Side-chain changes in a minibinder against the BAZ1A DDT domain

The target was the DDT domain of human bromodomain adjacent to zinc finger domain protein 1A (BAZ1A).

Target sequence: PEIFGDALMVLEFLNAFGELFDLQDEFPDGVTLEVLEEALVGNDSEGPLCELLFFFLTAIFQAIAE

Starting binder sequence: SSFLFELVKRLAYKVGKEMGVSEDMVNKVLDLIKKVSGENASDIQVLPVVIALGAVKFDPELEKERENMPEGAKKMIDLGKKAMEELLANN

Computed backbone of the complex, before any changes:
């Protein structure tokens, strides 16, 4: 499938494993298409998208350290 | 470069510095993200790559649920594991 279709799968993935990814505090209603829309518009470098990226970048470096 | 990749870059240096990760390793991770996303990657293509790589941290837990995942999620997990293995093999 195309990369764009994979974005919707990403939302499903994040929400299916929200507890595992410790997202419930930052995203109590889940990660939404609005979050992705904000990323695509580029209007808020300190909003929910920034928090999501910070979490997974931290996870990347933790995985490397382990 | 896309807006999202530039944000990823800034955050990667910030997080790496806080965690004591060498600048060289931060650069290698950024190069990997760019390589996997594609040279002309749009913002929508960069985000899945970052998530896939980060998901490697949670692989034992994700593997327990693999039978119940959509195929796209399995492909994402496998992409992240492969990319991470290549990164680590070159160190």
């Amino acid at each position: 499938p195309e990369i764009f279709g994979d974005a919707l799968m990403v939302l499903e993935f994040l929400n299916a494993f929200g507890e595992l990814f410790d997202l419930q505090d930052e995203f109590p209603d889940g990660v939404t298409l609005e979050v992705l829309e904000e990323a695509l518009v580029g209007n808020d470098s300190e909003g929910p998208l920034c928090e999501l990226l910070f979490f997974f970048l931290t996870a990347i470096f933790q995985a490397i350290a382990e | 470069s896309s807006f999202l990749f530039e944000l990823v870059k800034r955050l990667a240096y910030k997080v790496g510095k806080e965690m004591g990760v060498s600048e060289d390793m931060v650069n290698k991770v950024l190069d990997l993200i760019k390589k996997v996303s594609g040279e002309n990657a749009s913002d929508i293509q960069v985000l899945p790559v970052v998530i896939a790589l980060g998901a490697v941290k949670f692989d034992p837990e994700l593997e327990k649920e693999r039978e119940n995942m959509p195929e796209g999620a399995k492909k994402m997990i496998d992409l992240g594991k492969k990319a991470m293995e290549e990164l680590l093999a070159n160190n």

Every structure described here, and every gain, loss or neutral result, was computed rather than measured.

The first round made three changes to the binder, Gln45Tyr, Gly54Met and Lys75Trp, which together were predicted to destabilize the complex. In helix 3, Tyr45 gained a hydrogen bond to target Asp6, and Met54 pressed against target Phe21, Phe56 and Ala59, where glycine had made little contact. Trp75, in helix 4, found no lasting partner. Methionine may have crowded a close approach between the chains, but its effect was not isolated. The starting design was kept.

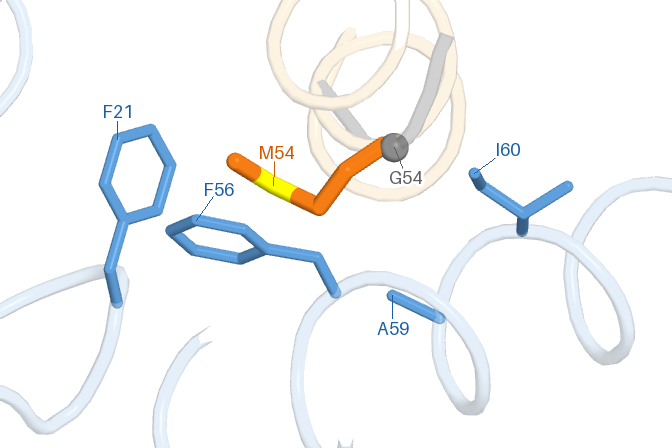
Gly54Met beside target Phe21, Phe56, Ala59 and Ile60, with the old residue in gray, the new one in orange and target residues in blue. Only one of the repeated predictions is pictured each time, with dashes for its possible hydrogen bonds; the text counts only contacts that most of the models share.

In round 2, Val50Tyr in helix 3 scored far below the starting design and was discarded. Valine lay against target Leu53 and Leu57; tyrosine kept both and reached Ile60, while binder Val29 lost that same partner. The large ring probably disturbed the surrounding packing.

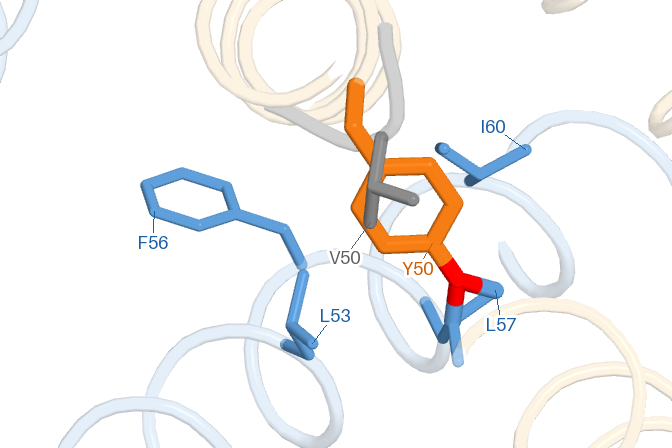
Val50Tyr with target Leu53, Phe56, Leu57 and Ile60.

With Phe58Met, also in helix 3, the modelled interaction got weaker in round 3. Phenylalanine touched target Leu20, Phe21 and Phe55, whereas methionine reached only the last two. A broad, rigid ring seems to suit this aromatic patch better than a flexible chain, and Phe58 stayed.

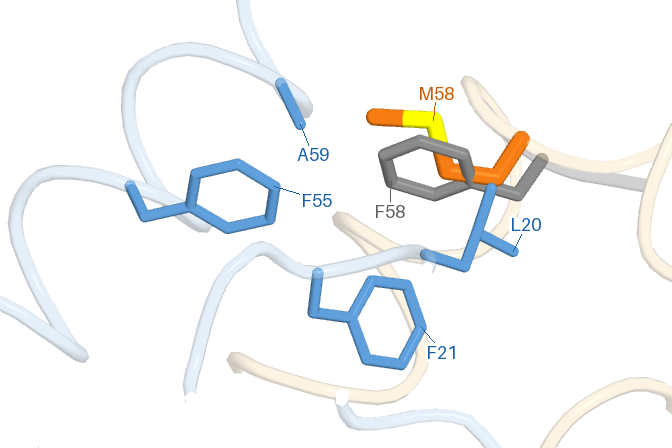
Phe58Met with target Leu20, Phe21, Phe55 and Ala59.

Round 4 combined Gln45Lys, Lys75Arg and Lys82Glu, with a neutral predicted effect. Lys45 formed a salt bridge to target Asp6, while the two helix 4 positions had no steady target contact before or after. An exposed ion pair may barely repay the cost of displacing water. None of the changes was kept.

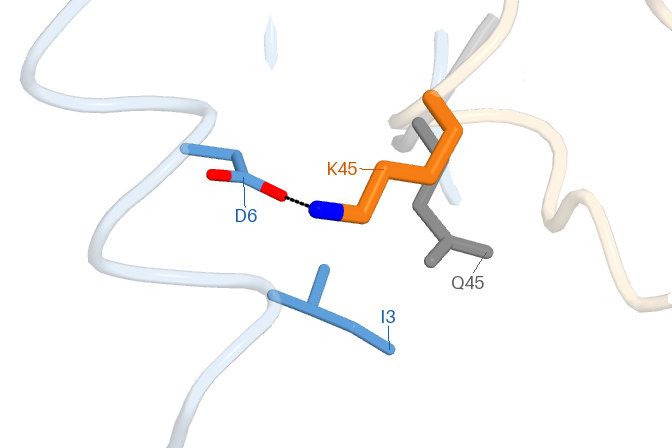
Gln45Lys with target Ile3 and Asp6.

The predicted effect of Leu62Lys in round 5 was negative, and it was rejected. This helix 3 leucine nestled among target Phe13, Phe17 and Leu20, and lysine held none of them. Its charge was probably a poor match for so nonpolar a surface.

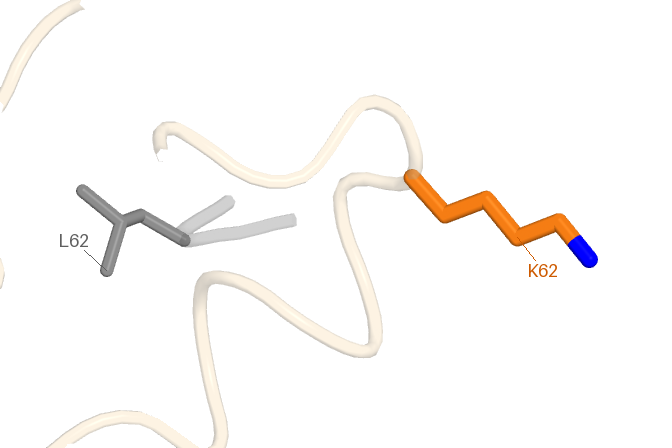
Leu62Lys, with the old binder laid onto the new pose and no target residue near enough to draw.

Round 6 tried Val8Ile in helix 1, which scored slightly above the starting design and became the best design so far. Both side chains rested on target Leu53, so the extra carbon may simply have filled the space more snugly. Farther away, binder Ile44 gained contact with target Asp6, and binder Pro48 with target Met9.

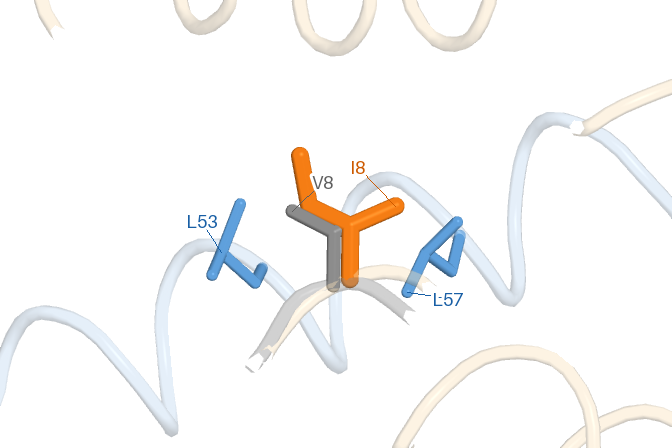
Val8Ile with target Leu53 and Leu57.

Glu65Ala, in round 7, left the modelled interaction about as strong as before and was not adopted. Either residue at this helix 3 position touched target Phe17, suggesting that the carboxylate contributed little.

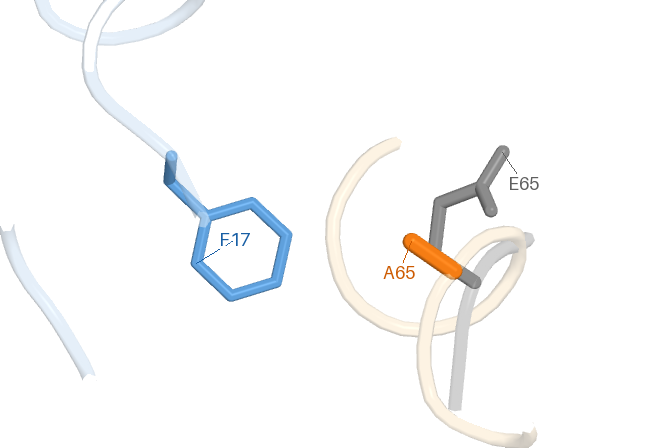
Glu65Ala with target Phe17.

In round 8, Val15Leu in helix 1 scored level with the best design so far. Leucine kept target Phe54 and Phe61 but exchanged Thr58 for Leu57, apparently an even trade. Valine was retained.

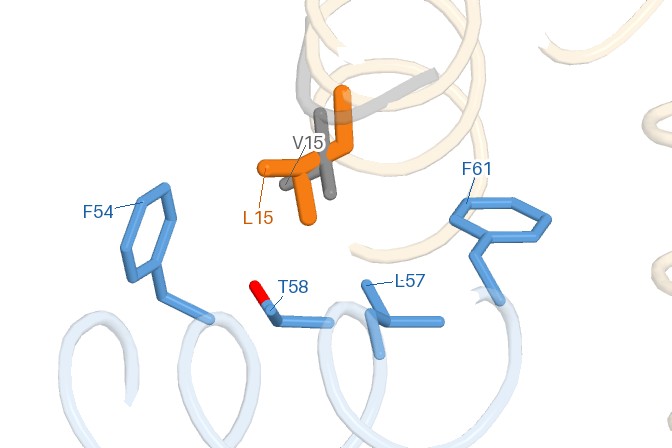
Val15Leu with target Phe54, Leu57, Thr58 and Phe61.

Round 9 introduced Ile44Gln in helix 3, with no appreciable predicted effect. Isoleucine lay against target Ile3, Asp6 and Ala7, whereas glutamine only grazed Phe4. The contacts do not readily explain why this loss was tolerated, and the change was set aside.

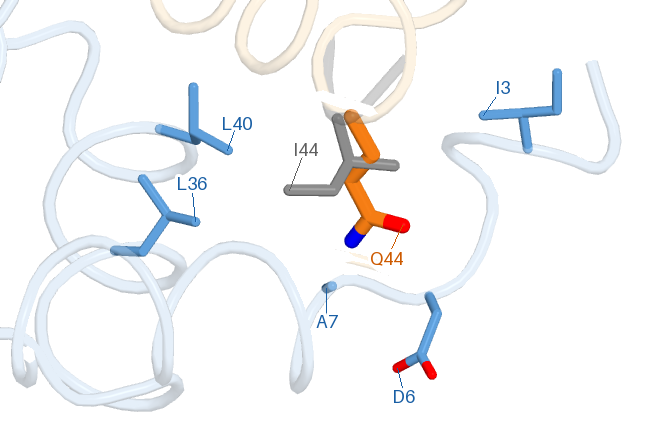
Ile44Gln with target Ile3, Asp6, Ala7, Leu36 and Leu40.

Ile8Leu, Asp43Phe and Leu47Ile, combined in round 10, were predicted to destabilize the complex. Leu8 shifted from target Leu53 to Leu57. In helix 3, two marginal contacts became firmer: Phe43 met target Leu36, Leu40 and Leu49, and Ile47 met target Leu49 and Leu53. However, binder Phe3 and Leu4 lost target Asn43 and Leu49, respectively. The new packing may have displaced the start of helix 1, though no single change can be blamed. All three were dropped.

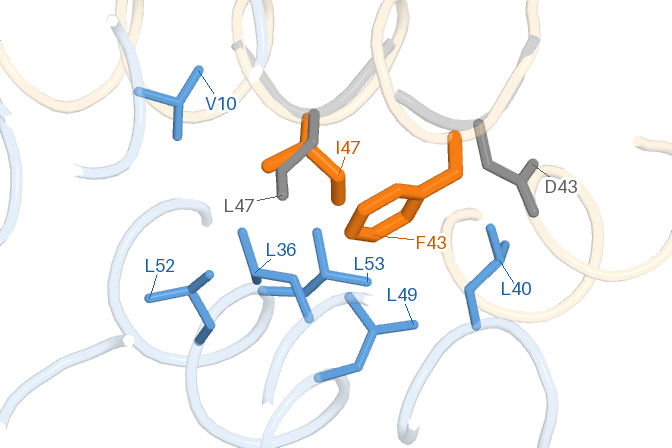
Leu47Ile and Asp43Phe with target Val10, Leu36, Leu40, Leu49, Leu52 and Leu53.

Round 11 brought Leu11Ile, Met25Phe and Leu87Gln, in helices 1, 2 and 4, and scored below the best design so far. Ile11 added target Phe54 and Leu57 to its partners, and Phe25 added target Phe61 and Ala65, but polar Gln87 gave up target Ile64. That loss, or crowding around target Phe61, which binder Val21 no longer reached, may have outweighed the gains. The set was rejected.

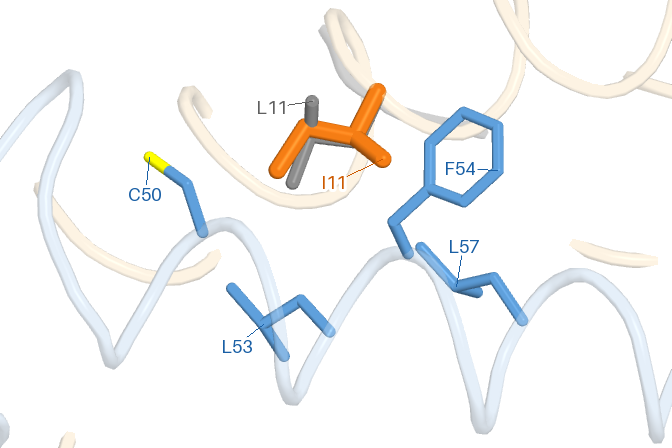
Leu11Ile with target Cys50, Leu53, Phe54 and Leu57.

In round 12, Pro48Arg was predicted to stabilize the complex and was carried forward. Proline had touched target Met9 and Val10; arginine kept Val10 and formed a salt bridge with Asp6. A long aliphatic stem with a positive tip plausibly suits this boundary between nonpolar and acidic surface. Removing proline from helix 3 may also have helped.

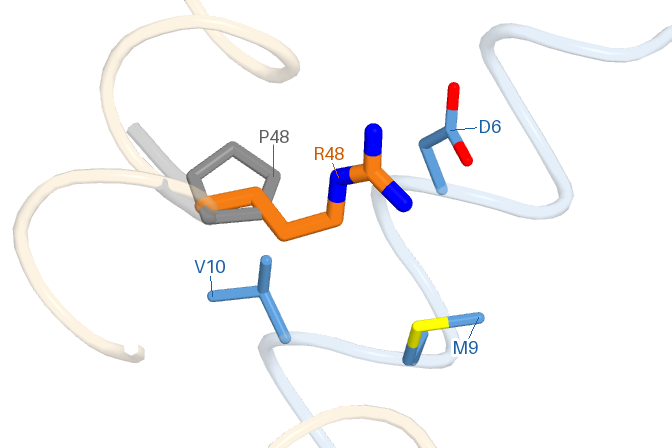
Pro48Arg with target Asp6, Met9 and Val10.

The modelled interaction got weaker with Met76Asn in round 13, so methionine stayed. From helix 4 it spanned target Met9 and Phe13, while the shorter, polar asparagine reached only Phe13. Reduced nonpolar coverage is a likely cause, although the salt bridge from binder Arg48 also disappeared.

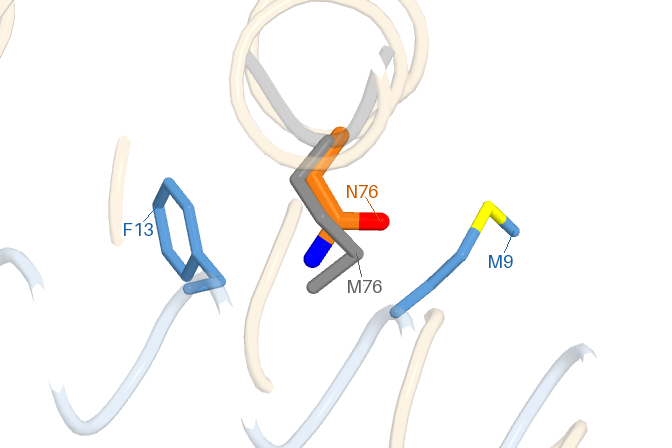
Met76Asn with target Met9 and Phe13.

Round 14 tested Val15Ile, whose predicted effect was neutral. Isoleucine met the same target residues as valine, Phe54, Leu57, Thr58 and Phe61, so its extra carbon apparently added little. It was not kept in this round.

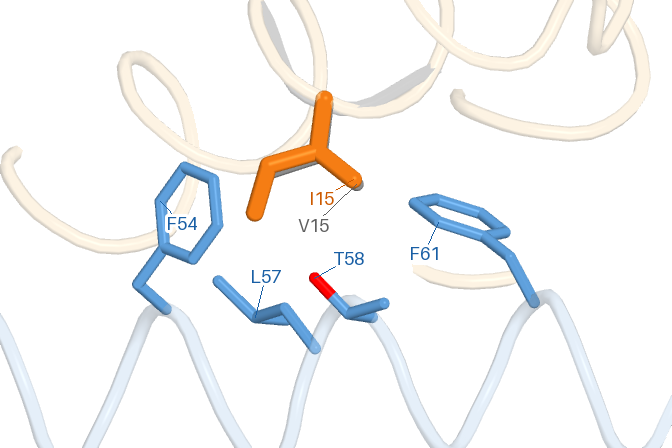
Val15Ile with target Phe54, Leu57, Thr58 and Phe61.

Leu11Trp scored about the same as the best design so far in round 15 and was passed over. Tryptophan kept target Cys50 and swapped Leu53 for Phe54, suggesting room for a ring. Binder Arg48 again lost its salt bridge, so that loss does not always bring a predicted penalty.

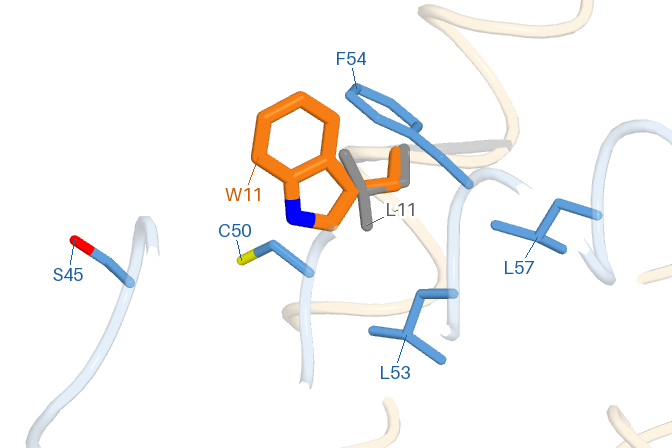
Leu11Trp with target Ser45, Cys50, Leu53, Phe54 and Leu57.

In round 16, Gln45Lys alone was predicted neither to stabilize nor to destabilize the complex. Glutamine by now made a hydrogen bond to target Asp6, and lysine replaced it with salt bridges to target Glu2 and Asp6. As in round 4, pairing charges from this position brought no evident benefit, and glutamine remained.

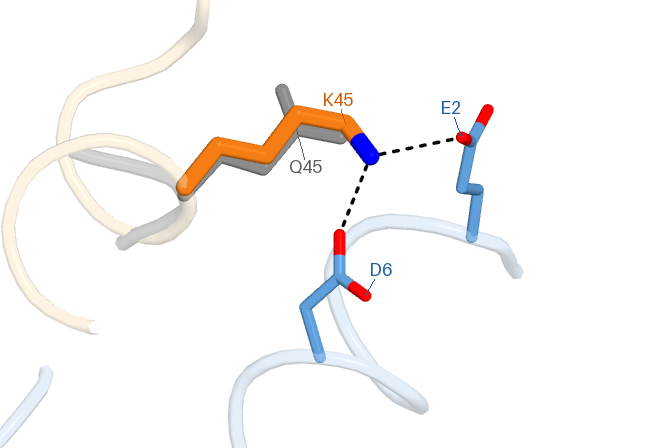
Gln45Lys with target Glu2 and Asp6.

Round 17 joined Val15Ile, Arg48Lys and Ile77Val, and the modelled interaction got slightly stronger. Ile15 kept valine's partners, Lys48 preserved the salt bridge and the contact with target Val10 while also lying against target Asp6, and Val77 in helix 4 still touched target Phe13. Val15Ile had been neutral alone, which points to the other changes or to the combination. All three were carried forward.

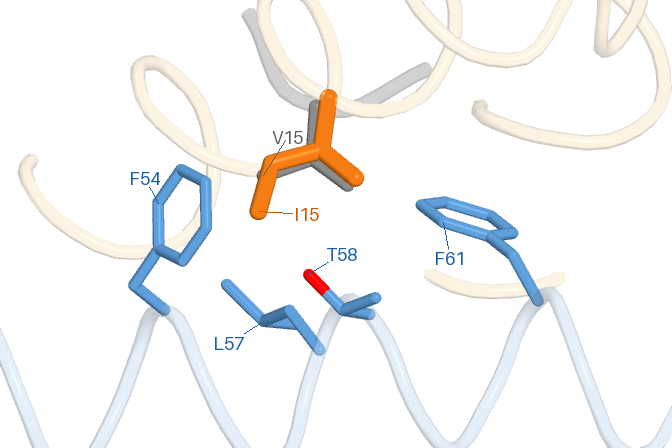
Val15Ile among target Phe54, Leu57, Thr58 and Phe61.

Ile8Val, Gln45Arg and Leu62Met together had a neutral predicted effect in round 18. Val8 kept target Leu53 and Leu57, Arg45 paired with target Glu2 and Asp6, and Met62 held target Phe13 and Phe17 but lost Leu20. Small gains and losses may have cancelled, and the set was not adopted.

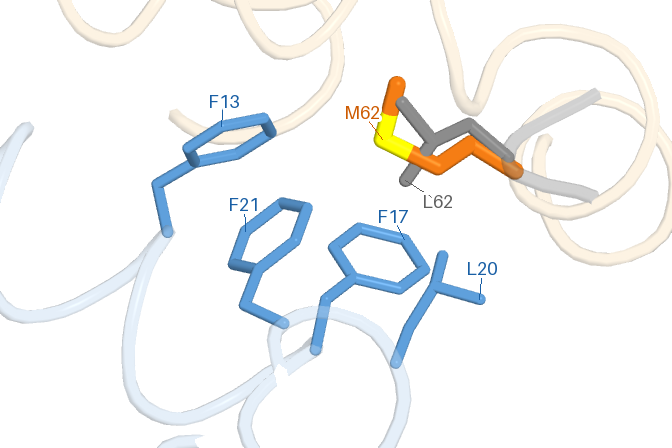
Leu62Met with target Phe13, Phe17, Leu20 and Phe21.

In round 19, Leu11Phe scored on a par with the best design so far. The ring kept target Cys50 and Leu53 and traded Leu57 for Phe54. Like tryptophan, it seemed to fit without advantage, so leucine stayed.

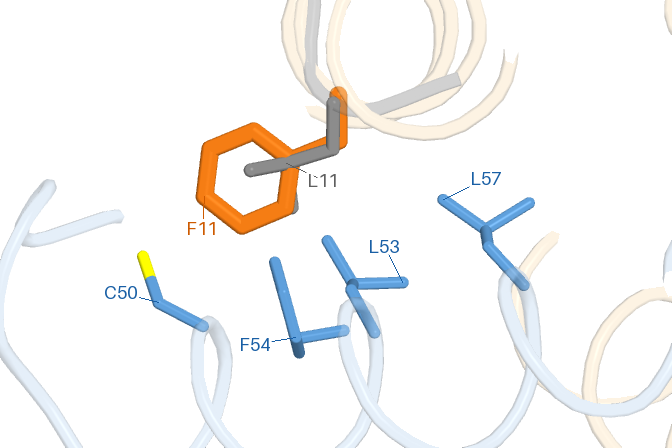
Leu11Phe with target Cys50, Leu53, Phe54 and Leu57.

The best design overall came from round 17 and differed from the start by Val8Ile, Val15Ile, Pro48Lys and Ile77Val. It scored far above the starting design, and its interface was predicted with confidence.

Final binder sequence: SSFLFELIKRLAYKIGKEMGVSEDMVNKVLDLIKKVSGENASDIQVLKVVIALGAVKFDPELEKERENMPEGAKKMVDLGKKAMEELLANN

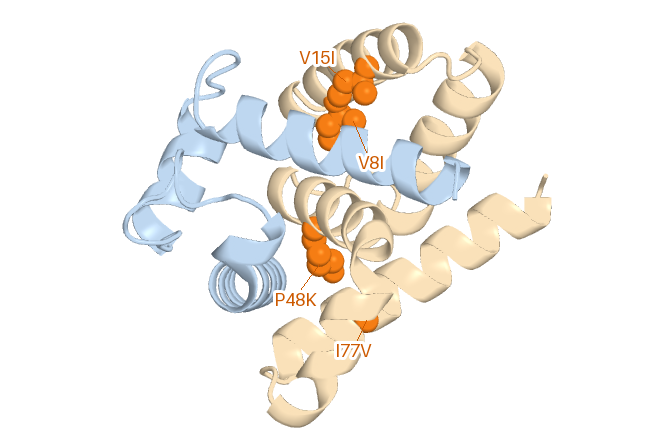
The final complex, with the target in pale blue, the binder in pale orange and side chains that differ from the start as orange spheres.

For this target, the predictions favor a broad, closely fitted hydrophobic surface. Aliphatic residues at binder positions 8 and 15 cover target Leu53, Phe54, Leu57 and Phe61, while neighboring position 11 accepts leucine or an aromatic ring. Around target Phe13, Phe17, Leu20 and Phe21, they favor an aromatic residue at binder position 58 and nonpolar residues at 62 and 76. At the edge of this surface, they favor arginine or lysine over proline at binder position 48, within reach of target Asp6 and Val10; a positive charge at binder position 45 offers no clear gain. They argue against a bulky ring at binder position 50, a charge at 62, a short polar residue at 76 and, less certainly, added bulk at 54. Throughout, they favor preserving the existing fit over simply adding contacts.